The target is a BrnT family toxin.

Target sequence: MADFQNDEGHLEFTWDPNKATSNESKHGVSFEEASTVFRDPLARIFDNEIHSIEEPREIIIGHSTRNRLLLVCFTERGNKPHIFSARPATRRERQDYERHTWL

Starting antibody Fv, with heavy (HC) and light (LC) chains each numbered sequentially: VH: QVQLVQSGAEVKKPGSSVKVSCKASGYTSDFVIFSWVRQAPGQGLEYLGYIYPLYNYANYNDKFKGRVTITADKSTSTAYMELSSLRSEDTAVYYCARSNFLSLEGPLEVWGQGTMVTVSS VL: DVVMTQSPLSLPVTLGQPASISCRSSQSLLALFGDNMLYWFQQRPGQSPRRLIYKASNRASGVPDRFSGSGSGTDFTLKISRVEAEDVGVYYCMQSVQIQDTFGQGTKLEIK

Co-folded model of the target and the binder:
């Protein structure tokens, strides 16, 4: 397990480097970019109905610093977000996000 | 366990400003959110806004048209709410509340004791 | 703006009897992944509000199990299965589906 820090703050993250590599290959999203979603003050957090049996999992939906709307699956470990996966939002997910977050 | 202690009651004249503080103690997190809610005597709860201190990002209820300013000092775990151009209608108890941005339980988890602000000529 | 409407606004109840408070929103509070962004608060006389229910149906820590929440979308209910003297106070629903939270008008629960 490796610790990672967001470039623009004091936030620290953890993730499995092998999962980060496979996630980028599959979804075109690095976990470094995914971590920047936690800087979006308009991001929303939801319970992930599909769980690992070991830890509660959460989903944050918000914009990365590359201005992509991402869904990032994570859990808290030791007061740090631990990232499991990240992907771009689908059209339906973006529409729902915009309907509930737009002011 | 988290506790919020607010500054003491204030009596103000119309046209002046008031600044109420809210100090958090107990567990701390970079993902803290401080919110402000008020309650006029005998009336319901009214949302004022919140601050996400990590990014110094604040959001305000449009009703107040820039009269409210919410700030935070991360080093002291203290949030502040300033209301300017006070009117008699601003007489209320002002509450702070705290939550964690990452929490599934959502907003307004822990409440302060309230600060009475009385605006009279 | 999401408008939250409570009924009744005044609720006299006999000790030991159930109580039910309705909350309706002008827009759906159902968010992604099935969460309803609806919250219930209790304010006892002379005290700060405290959160009773989060996301429509989940009791906050320390809240007695005689309190329950239900509903989805636009219609929600807070129930107290057996009212006790300490339950006197005002109950508020609140939405957090939009960034700017809004509260219902409150329901004052009193003992007959």
């Amino acid at each position: 397990m490796a610790d990672f820090q967001n470039d623009e703050g004091h936030l620290e993250f953890t993730w499995d480097p092998n999962k980060a590599t496979s996630n980028e290959s599959k979804h075109g999203v690095s976990f470094e970019e995914a971590s920047t979603v936690f800087r979006d003050p308009l991001a929303r957090i939801f319970d992930n109905e599909i769980h690992s049996i070991e830890e509660p999992r959460e989903i944050i939906i918000g914009h990365s610093t590359r201005n992509r709307l991402l869904l990032v699956c994570f859990t808290e470990r030791g007061n740090k977000p631990h990232i499991f996966s990240a992907r771009p939002a689908t059209r339906r997910e973006r529409q729902d996000y915009e309907r509930h977050t737009w002011l | 366990q988290v506790q919020l202690v607010q500054s003491g009651a204030e009596v103000k004249k119309p046209g002046s400003s008031v600044k109420v503080s809210c100090k958090a103690s107990g567990y701390t997190s970079d993902f803290v959110i401080f919110s402000w809610v008020r309650q006029a005597p005998g009336q319901g709860l009214e949302y004022l806004g919140y601050i996400y201190p990590l990014y110094n990002y604040a959001n305000y209820n449009d009703k107040f048209k820039g009269r409210v300013t919410i700030t935070a000092d991360k080093s002291t775990s203290t949030a502040y709410m300033e209301l300017s151009s006070l009117r008699s209608e601003d007489t209320a108890v002002y509450y702070c509340a705290r939550s964690n941005f990452l929490s599934l339980e959502g907003p307004l988890e822990v409440w302060g004791q309230g600060t009475m602000v009385t605006v009279s000529s | 703006d999401v408008v939250m409407t409570q009924s009744p606004l005044s609720l006299p109840v006999t000790l030991g009897q159930p109580a039910s408070i309705s909350c309706r929103s002008s827009q759906s509070l159902l968010a992604l992944f099935g969460d309803n962004m609806l919250y219930w608060f209790q304010q006892r006389p002379g005290q700060s509000p405290r959160r009773l229910i989060y996301k429509a149906s989940n009791r906050a820590s320390g809240v007695p199990d005689r309190f329950s929440g239900s509903g989805s979308g636009t219609d929600f209910t807070l129930k107290i299965s057996r009212v006790e003297a300490e339950d006197v106070g005002v109950y508020y629903c609140m939405q957090s589906v939009q960034i700017q939270d809004t509260f219902g008008q409150g329901t004052k629960l009193e003992i007959k």

Every structure and every effect on binding described here comes from computation, not experiment.

## Mutant 1: HC Y55T

The predicted effect of HC Y55T on binding is strongly favorable. This CDR-H2 position rests against target Arg39 as either tyrosine or threonine, so that contact needs no ring. Elsewhere, HC Phe101 loses its contact with target Ile60. The smaller side chain may fit more easily, but the contacts do not explain so large a gain. This mutant becomes the running best.

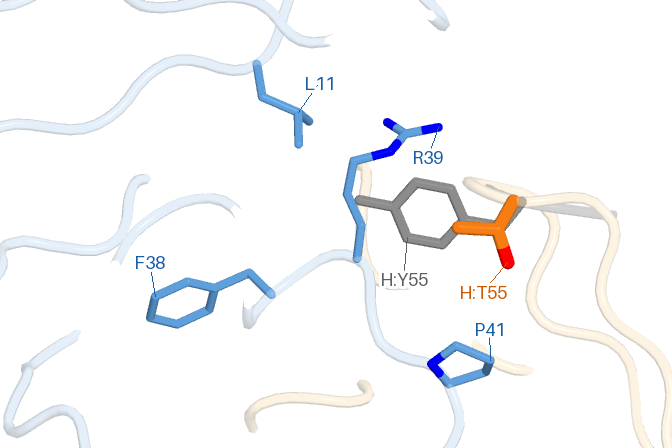
HC Y55T, with the old side chain in gray, the new one in orange, and target Leu11, Phe38, Arg39 and Pro41 in blue. Throughout, dashed lines are the polar contacts of just the one model drawn; the text goes by what most predictions agree on, which may be fewer bonds.

## Mutant 2: HC S103E

Modelled engagement of the target wanes with HC S103E. The CDR-H3 serine only grazes target Glu58, whereas glutamate puts a negative charge near target Glu76, making repulsion a likely cause. LC Ser96 also loses its backbone hydrogen bond to target Arg44. Serine stays.

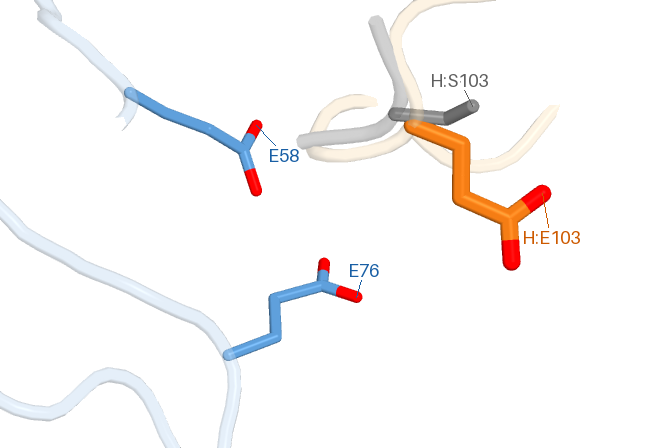
HC S103E with target Glu58 and Glu76.

## Mutant 3: HC F101A

The expected effect of HC F101A is weaker binding. In CDR-H3, phenylalanine lies against target Ala43, while alanine manages only a glancing contact with target Ile45. Removing the ring probably leaves a nonpolar patch poorly covered, and the mutation is dropped.

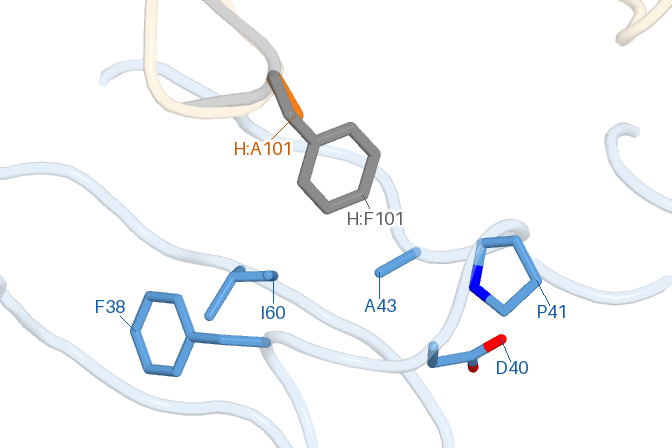
HC F101A among target Phe38, Asp40, Pro41, Ala43 and Ile60.

## Mutant 4: HC Y57W

HC Y57W leaves predicted binding essentially unchanged. The CDR-H2 tyrosine covers target Pro41 and Leu42, and tryptophan keeps only the proline contact. Either aromatic face seems adequate against the proline ring, and the extra bulk brings no evident benefit. Tyrosine is retained.

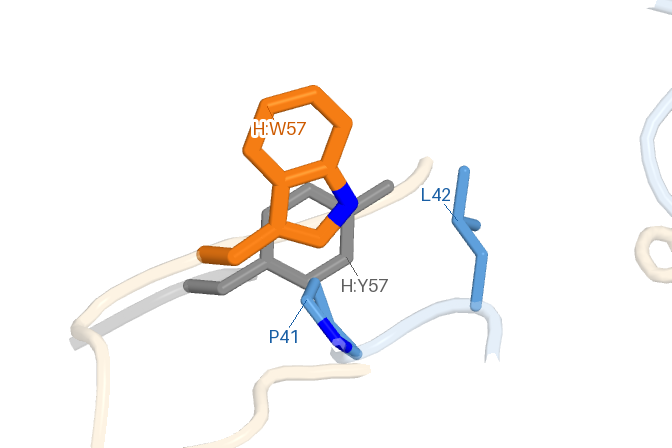
HC Y57W beside target Pro41 and Leu42.

## Mutant 5: HC Y52L

The HC Y52L mutant is expected to bind less avidly than the running best. This CDR-H2 tyrosine both touches target Pro41 and forms a hydrogen bond with the backbone of target Phe38. Leucine keeps the proline contact but has no hydroxyl for the bond, which plausibly accounts for the decline. LC Ile99 also loses contact with target Leu42. The mutation is set aside.

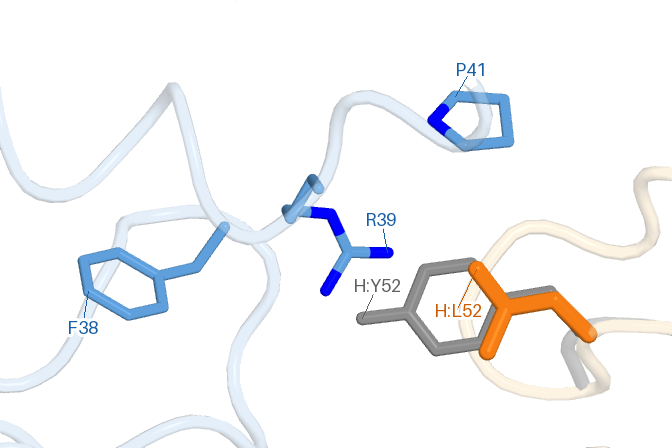
HC Y52L with target Phe38, Arg39 and Pro41.

## Mutant 6: LC F33N

For LC F33N, the computed effect on binding is unfavorable. The CDR-L1 phenylalanine spans target Phe46 and Ile59, a hydrophobic pair, while the smaller, polar asparagine reaches only Phe46. The antibody also shifts on the target, gaining some HC contacts but losing the backbone hydrogen bonds from LC Ser96 and Val97 to target Arg44. The ring may help seat the light chain, and it stays.

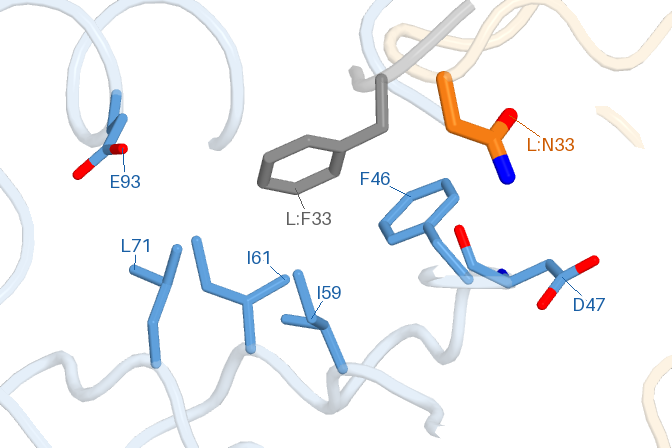
LC F33N among target residues including Phe46, Ile59, Ile61 and Leu71.

## Mutant 7: LC V97A

With LC V97A, predicted engagement holds about steady. The CDR-L3 valine touches target His100 and makes a backbone hydrogen bond to target Arg44, whereas alanine only brushes both residues. These particular contacts appear to contribute little, but trimming them gains nothing either, so the running best keeps valine.

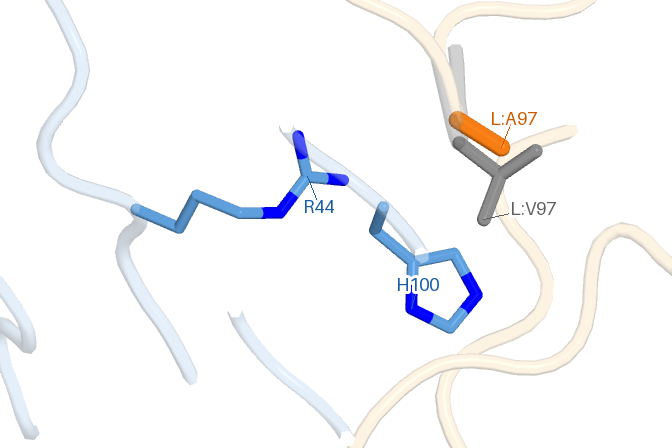
LC V97A beside target Arg44 and His100.

## Mutant 8: HC N100K

Binding is predicted to get much weaker with HC N100K. The CDR-H3 asparagine lightly touches target Glu76, yet lysine, despite its complementary charge, finds no stable partner. HC Asp30, Phe31 and Leu102 lose their respective contacts with target Leu11, Pro81 and Phe74. This suggests that the long side chain disturbs the arrangement of the HC loops. Asparagine remains.

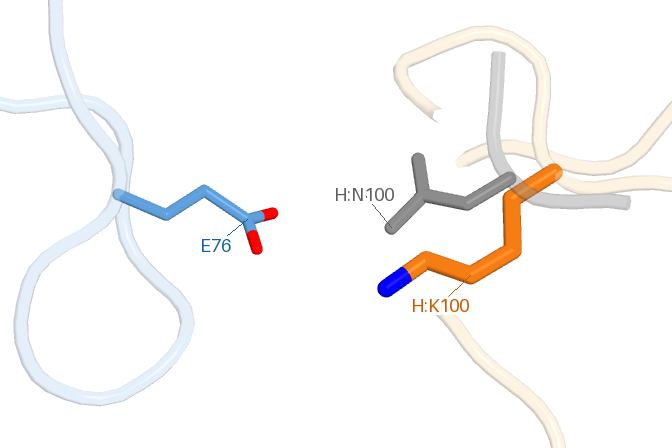
HC N100K with target Glu76.

## Mutant 9: HC F101I

HC F101I weakens modelled binding to the target. Isoleucine gives up the phenylalanine's contact with target Ala43 and only skims target Asp40 and Ile45, although HC Leu102 picks up target Pro81. Taken with the alanine mutant, this implies that the site needs the reach or flat shape of the ring as well as its hydrophobicity. Phenylalanine again stays.

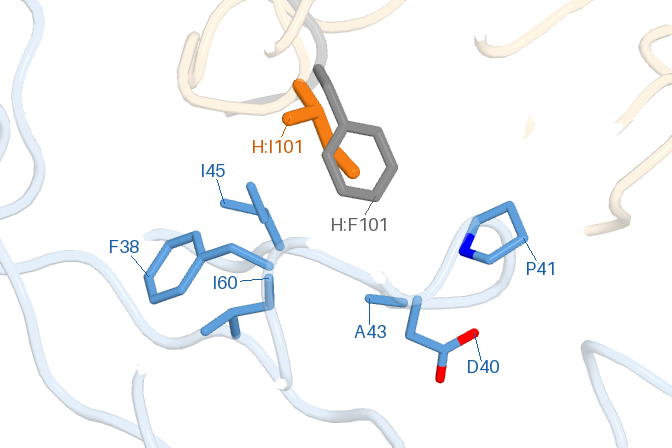
HC F101I among target residues including Phe38, Asp40, Ala43 and Ile45.

## Mutant 10: LC F33I

The LC F33I mutant is predicted to hold the target less tightly than the running best. Isoleucine preserves the contacts with target Phe46 and Ile59 and adds target Asp47, so the local contacts do not explain the result. Farther away, some contacts form and others break, including that of HC Phe31 with target Phe38. Since asparagine also falls short, an aromatic ring may fit best here, and it is kept.

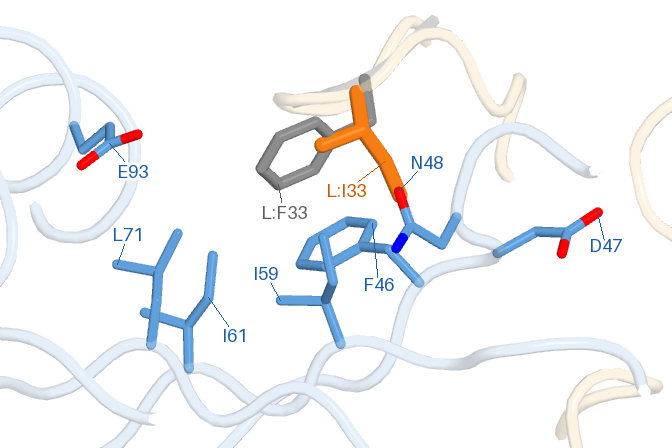
LC F33I among target residues including Phe46, Asp47 and Ile59.

## Mutant 11: LC L32R

The computed effect of LC L32R on binding is strongly unfavorable. The CDR-L1 leucine nestles against target Phe46, Glu93 and Asp96, with a backbone hydrogen bond to that aspartate. The arginine mutant cannot be placed reliably on the target, so its contacts are unknown. A long, charged side chain may be a poor substitute for leucine's compact packing, even with acids nearby. It is not carried forward.

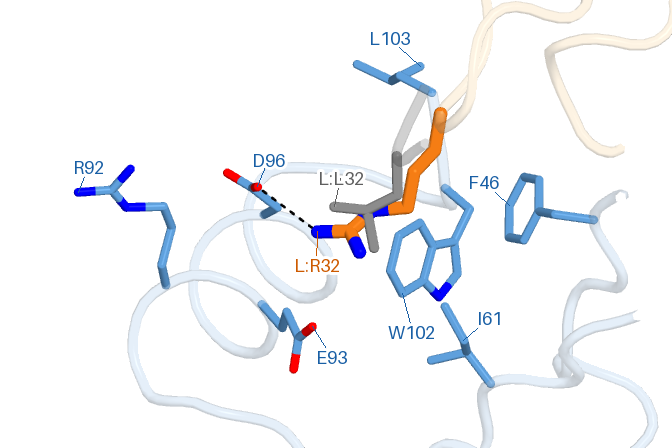
LC L32R with target residues including Phe46, Glu93 and Asp96.

## Mutant 12: HC L104Y + LC L32R

Predicted engagement falls sharply with HC L104Y + LC L32R. In CDR-H3, tyrosine trades leucine's contacts with target Phe46, Asp47 and Glu58 for faint ones with Ile45 and Glu58. The LC arginine touches target Glu93 and forms a salt bridge with target Asp96, but lacks the Phe46 contact and the backbone hydrogen bond. Because LC L32R alone also fares very poorly, the tyrosine's share is unclear. Neither mutation is kept.

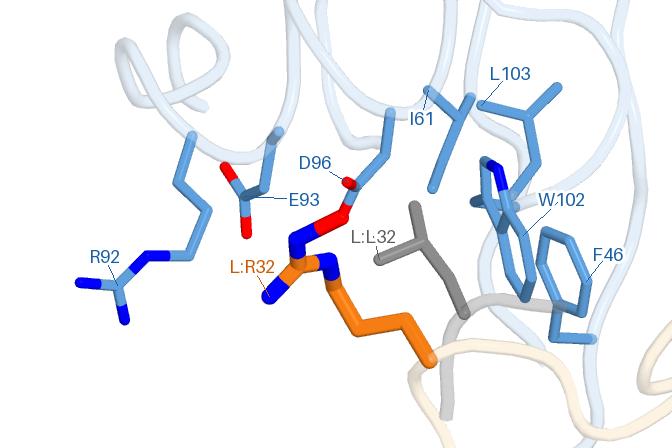
LC L32R in the double mutant, with target residues including Phe46, Glu93 and Asp96.

## Mutant 13: HC T28H + HC Y52D

The expected result of HC T28H + HC Y52D is far weaker binding. Beforehand, the CDR-H1 threonine scarcely reaches target Asn79, while the tyrosine engages target Phe38 and Pro41. The mutant yields no trustworthy bound structure. Loss of the tyrosine is a reasonable suspect given HC Y52L, but the two effects cannot be separated, and both mutations are dropped.

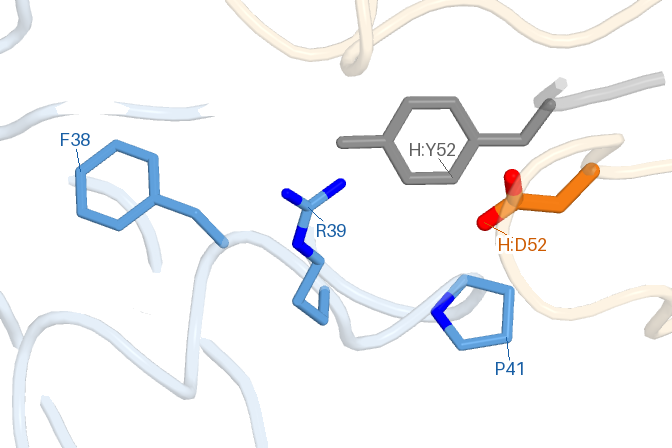
HC Y52D with target Phe38, Arg39 and Pro41.

## Mutant 14: LC D35E

LC D35E strengthens predicted binding. The CDR-L1 aspartate makes only marginal contact with target Phe46 and Asp47. Glutamate, one methylene longer, lies against Phe46 and forms a hydrogen bond with the Asp47 backbone, while LC Met37 also comes to touch Phe46. The added reach apparently outweighs having a like charge close to target Asp47. This mutation joins HC Y55T in the running best.

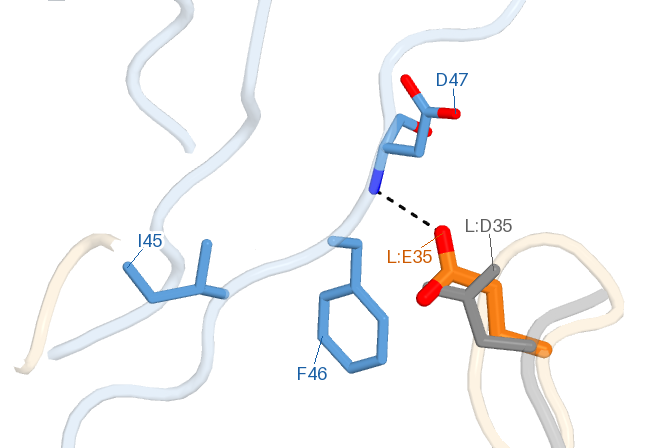
LC D35E alongside target Ile45, Phe46 and Asp47.

## Mutant 15: HC L104S + LC S96D

The HC L104S + LC S96D mutant is expected to bind more avidly than the running best. Where the HC leucine meets target Phe46, Asp47 and Glu58, serine sits against Ile45 and Phe46 and forms a hydrogen bond with Glu58. In CDR-L3, aspartate keeps the backbone hydrogen bond to target Arg44 and adds a salt bridge to it. HC Phe101 also exchanges target Ala43 for Phe38 and Ile60, and HC Leu102 gains target Pro81.

Each new side chain gives a charged target residue a suitable partner, but neither is tested alone, so the credit belongs to the pair. Both are carried forward.

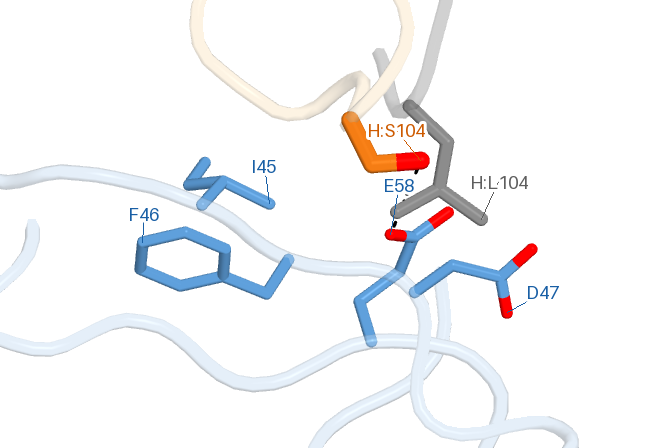
HC L104S with target Ile45, Phe46, Asp47 and Glu58.

## Mutant 16: LC V97F

The predicted effect of LC V97F on binding is roughly neutral. Phenylalanine retains the backbone hydrogen bond to target Arg44, adds another to target His100, and leans on target Arg99 and His100. As with alanine here, the contacts change more than the outcome does, suggesting a tolerant position. Valine stays.

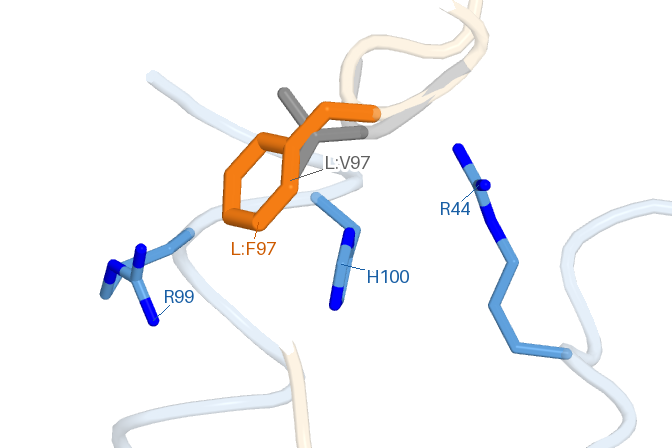
LC V97F with target Arg44, Arg99 and His100.

## Mutant 17: HC D30N

Modelled engagement persists nearly unchanged with HC D30N. In CDR-H1, asparagine keeps the aspartate's contact with target Leu11 and adds a hydrogen bond to the backbone of target His10, while HC Tyr27 gains one to target Asn79. These bonds may merely replace bonds to water. The running best retains aspartate.

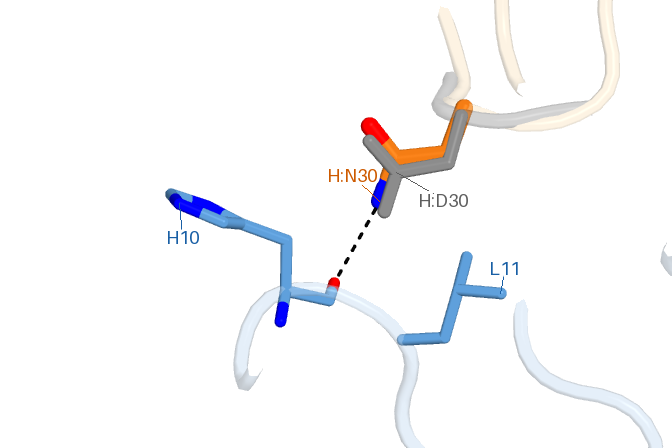
HC D30N beside target His10 and Leu11.

## Mutant 18: HC F31M + HC Y52M

Binding is expected to get weaker with HC F31M + HC Y52M. The CDR-H1 methionine keeps target Leu11 but loses Pro81. The CDR-H2 methionine keeps target Pro41 but loses Arg39 and the hydrogen bond to the Phe38 backbone. The bond from HC Ser104 to target Glu58 also disappears. Flexible side chains seem to replace these rings only partly, though the cost cannot be assigned to either one. Neither is adopted.

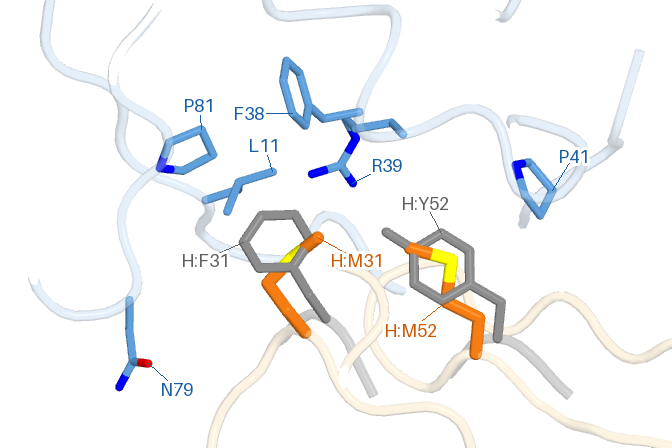
HC F31M + HC Y52M among target Leu11, Phe38, Arg39, Pro41, Asn79 and Pro81.

## The final design and what the target favors

The best design overall is mutant 15, carrying HC Y55T + HC L104S + LC D35E + LC S96D. It is predicted to bind far better than the starting antibody, and its interface is modelled with confidence.

Final sequence: VH: QVQLVQSGAEVKKPGSSVKVSCKASGYTSDFVIFSWVRQAPGQGLEYLGYIYPLTNYANYNDKFKGRVTITADKSTSTAYMELSSLRSEDTAVYYCARSNFLSSEGPLEVWGQGTMVTVSS VL: DVVMTQSPLSLPVTLGQPASISCRSSQSLLALFGENMLYWFQQRPGQSPRRLIYKASNRASGVPDRFSGSGSGTDFTLKISRVEAEDVGVYYCMQDVQIQDTFGQGTKLEIK

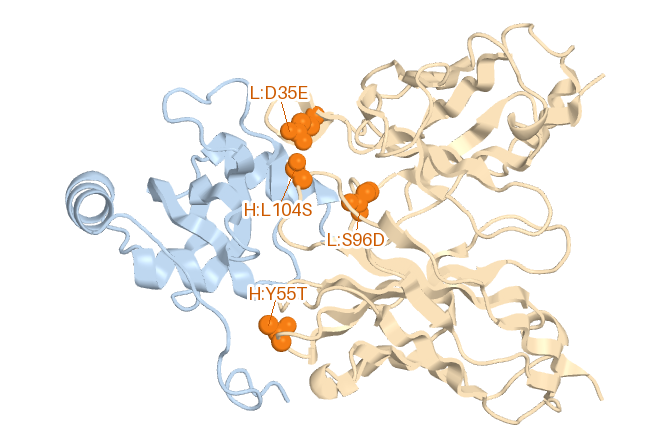
The whole final complex, with the target in pale blue, the antibody in pale orange, and the side chains that differ from the start as orange spheres.

The predictions favor nonpolar cover on two parts of the target. Around target Phe38, Pro41 and Ile60, this means the ring of HC Phe101 and both the ring and hydroxyl of HC Tyr52, supported by HC Phe31 and the untested HC Leu102. Around target Phe46, it means leucine at LC 32 and phenylalanine at LC 33.

Beside these patches, they favor polar side chains of suitable length: threonine over tyrosine at HC 55 by target Arg39, glutamate at LC 35 to reach the backbone of target Asp47, and asparagine at HC 100, which in the final design forms a hydrogen bond with target Glu76. HC Ser104 and LC Asp96 are favored together, as partners for target Glu58 and Arg44. LC 97 tolerates alanine or phenylalanine, HC 57 tryptophan and HC 30 asparagine, all without clear gain.

The predictions argue against replacing the rings at HC 52, HC 101 and LC 33, even with aliphatic side chains, and against glutamate at HC 103 near target Glu76. They also strongly disfavor lysine at HC 100 and arginine at LC 32: a nearby acid on this target is not reason enough to introduce a long, positively charged side chain.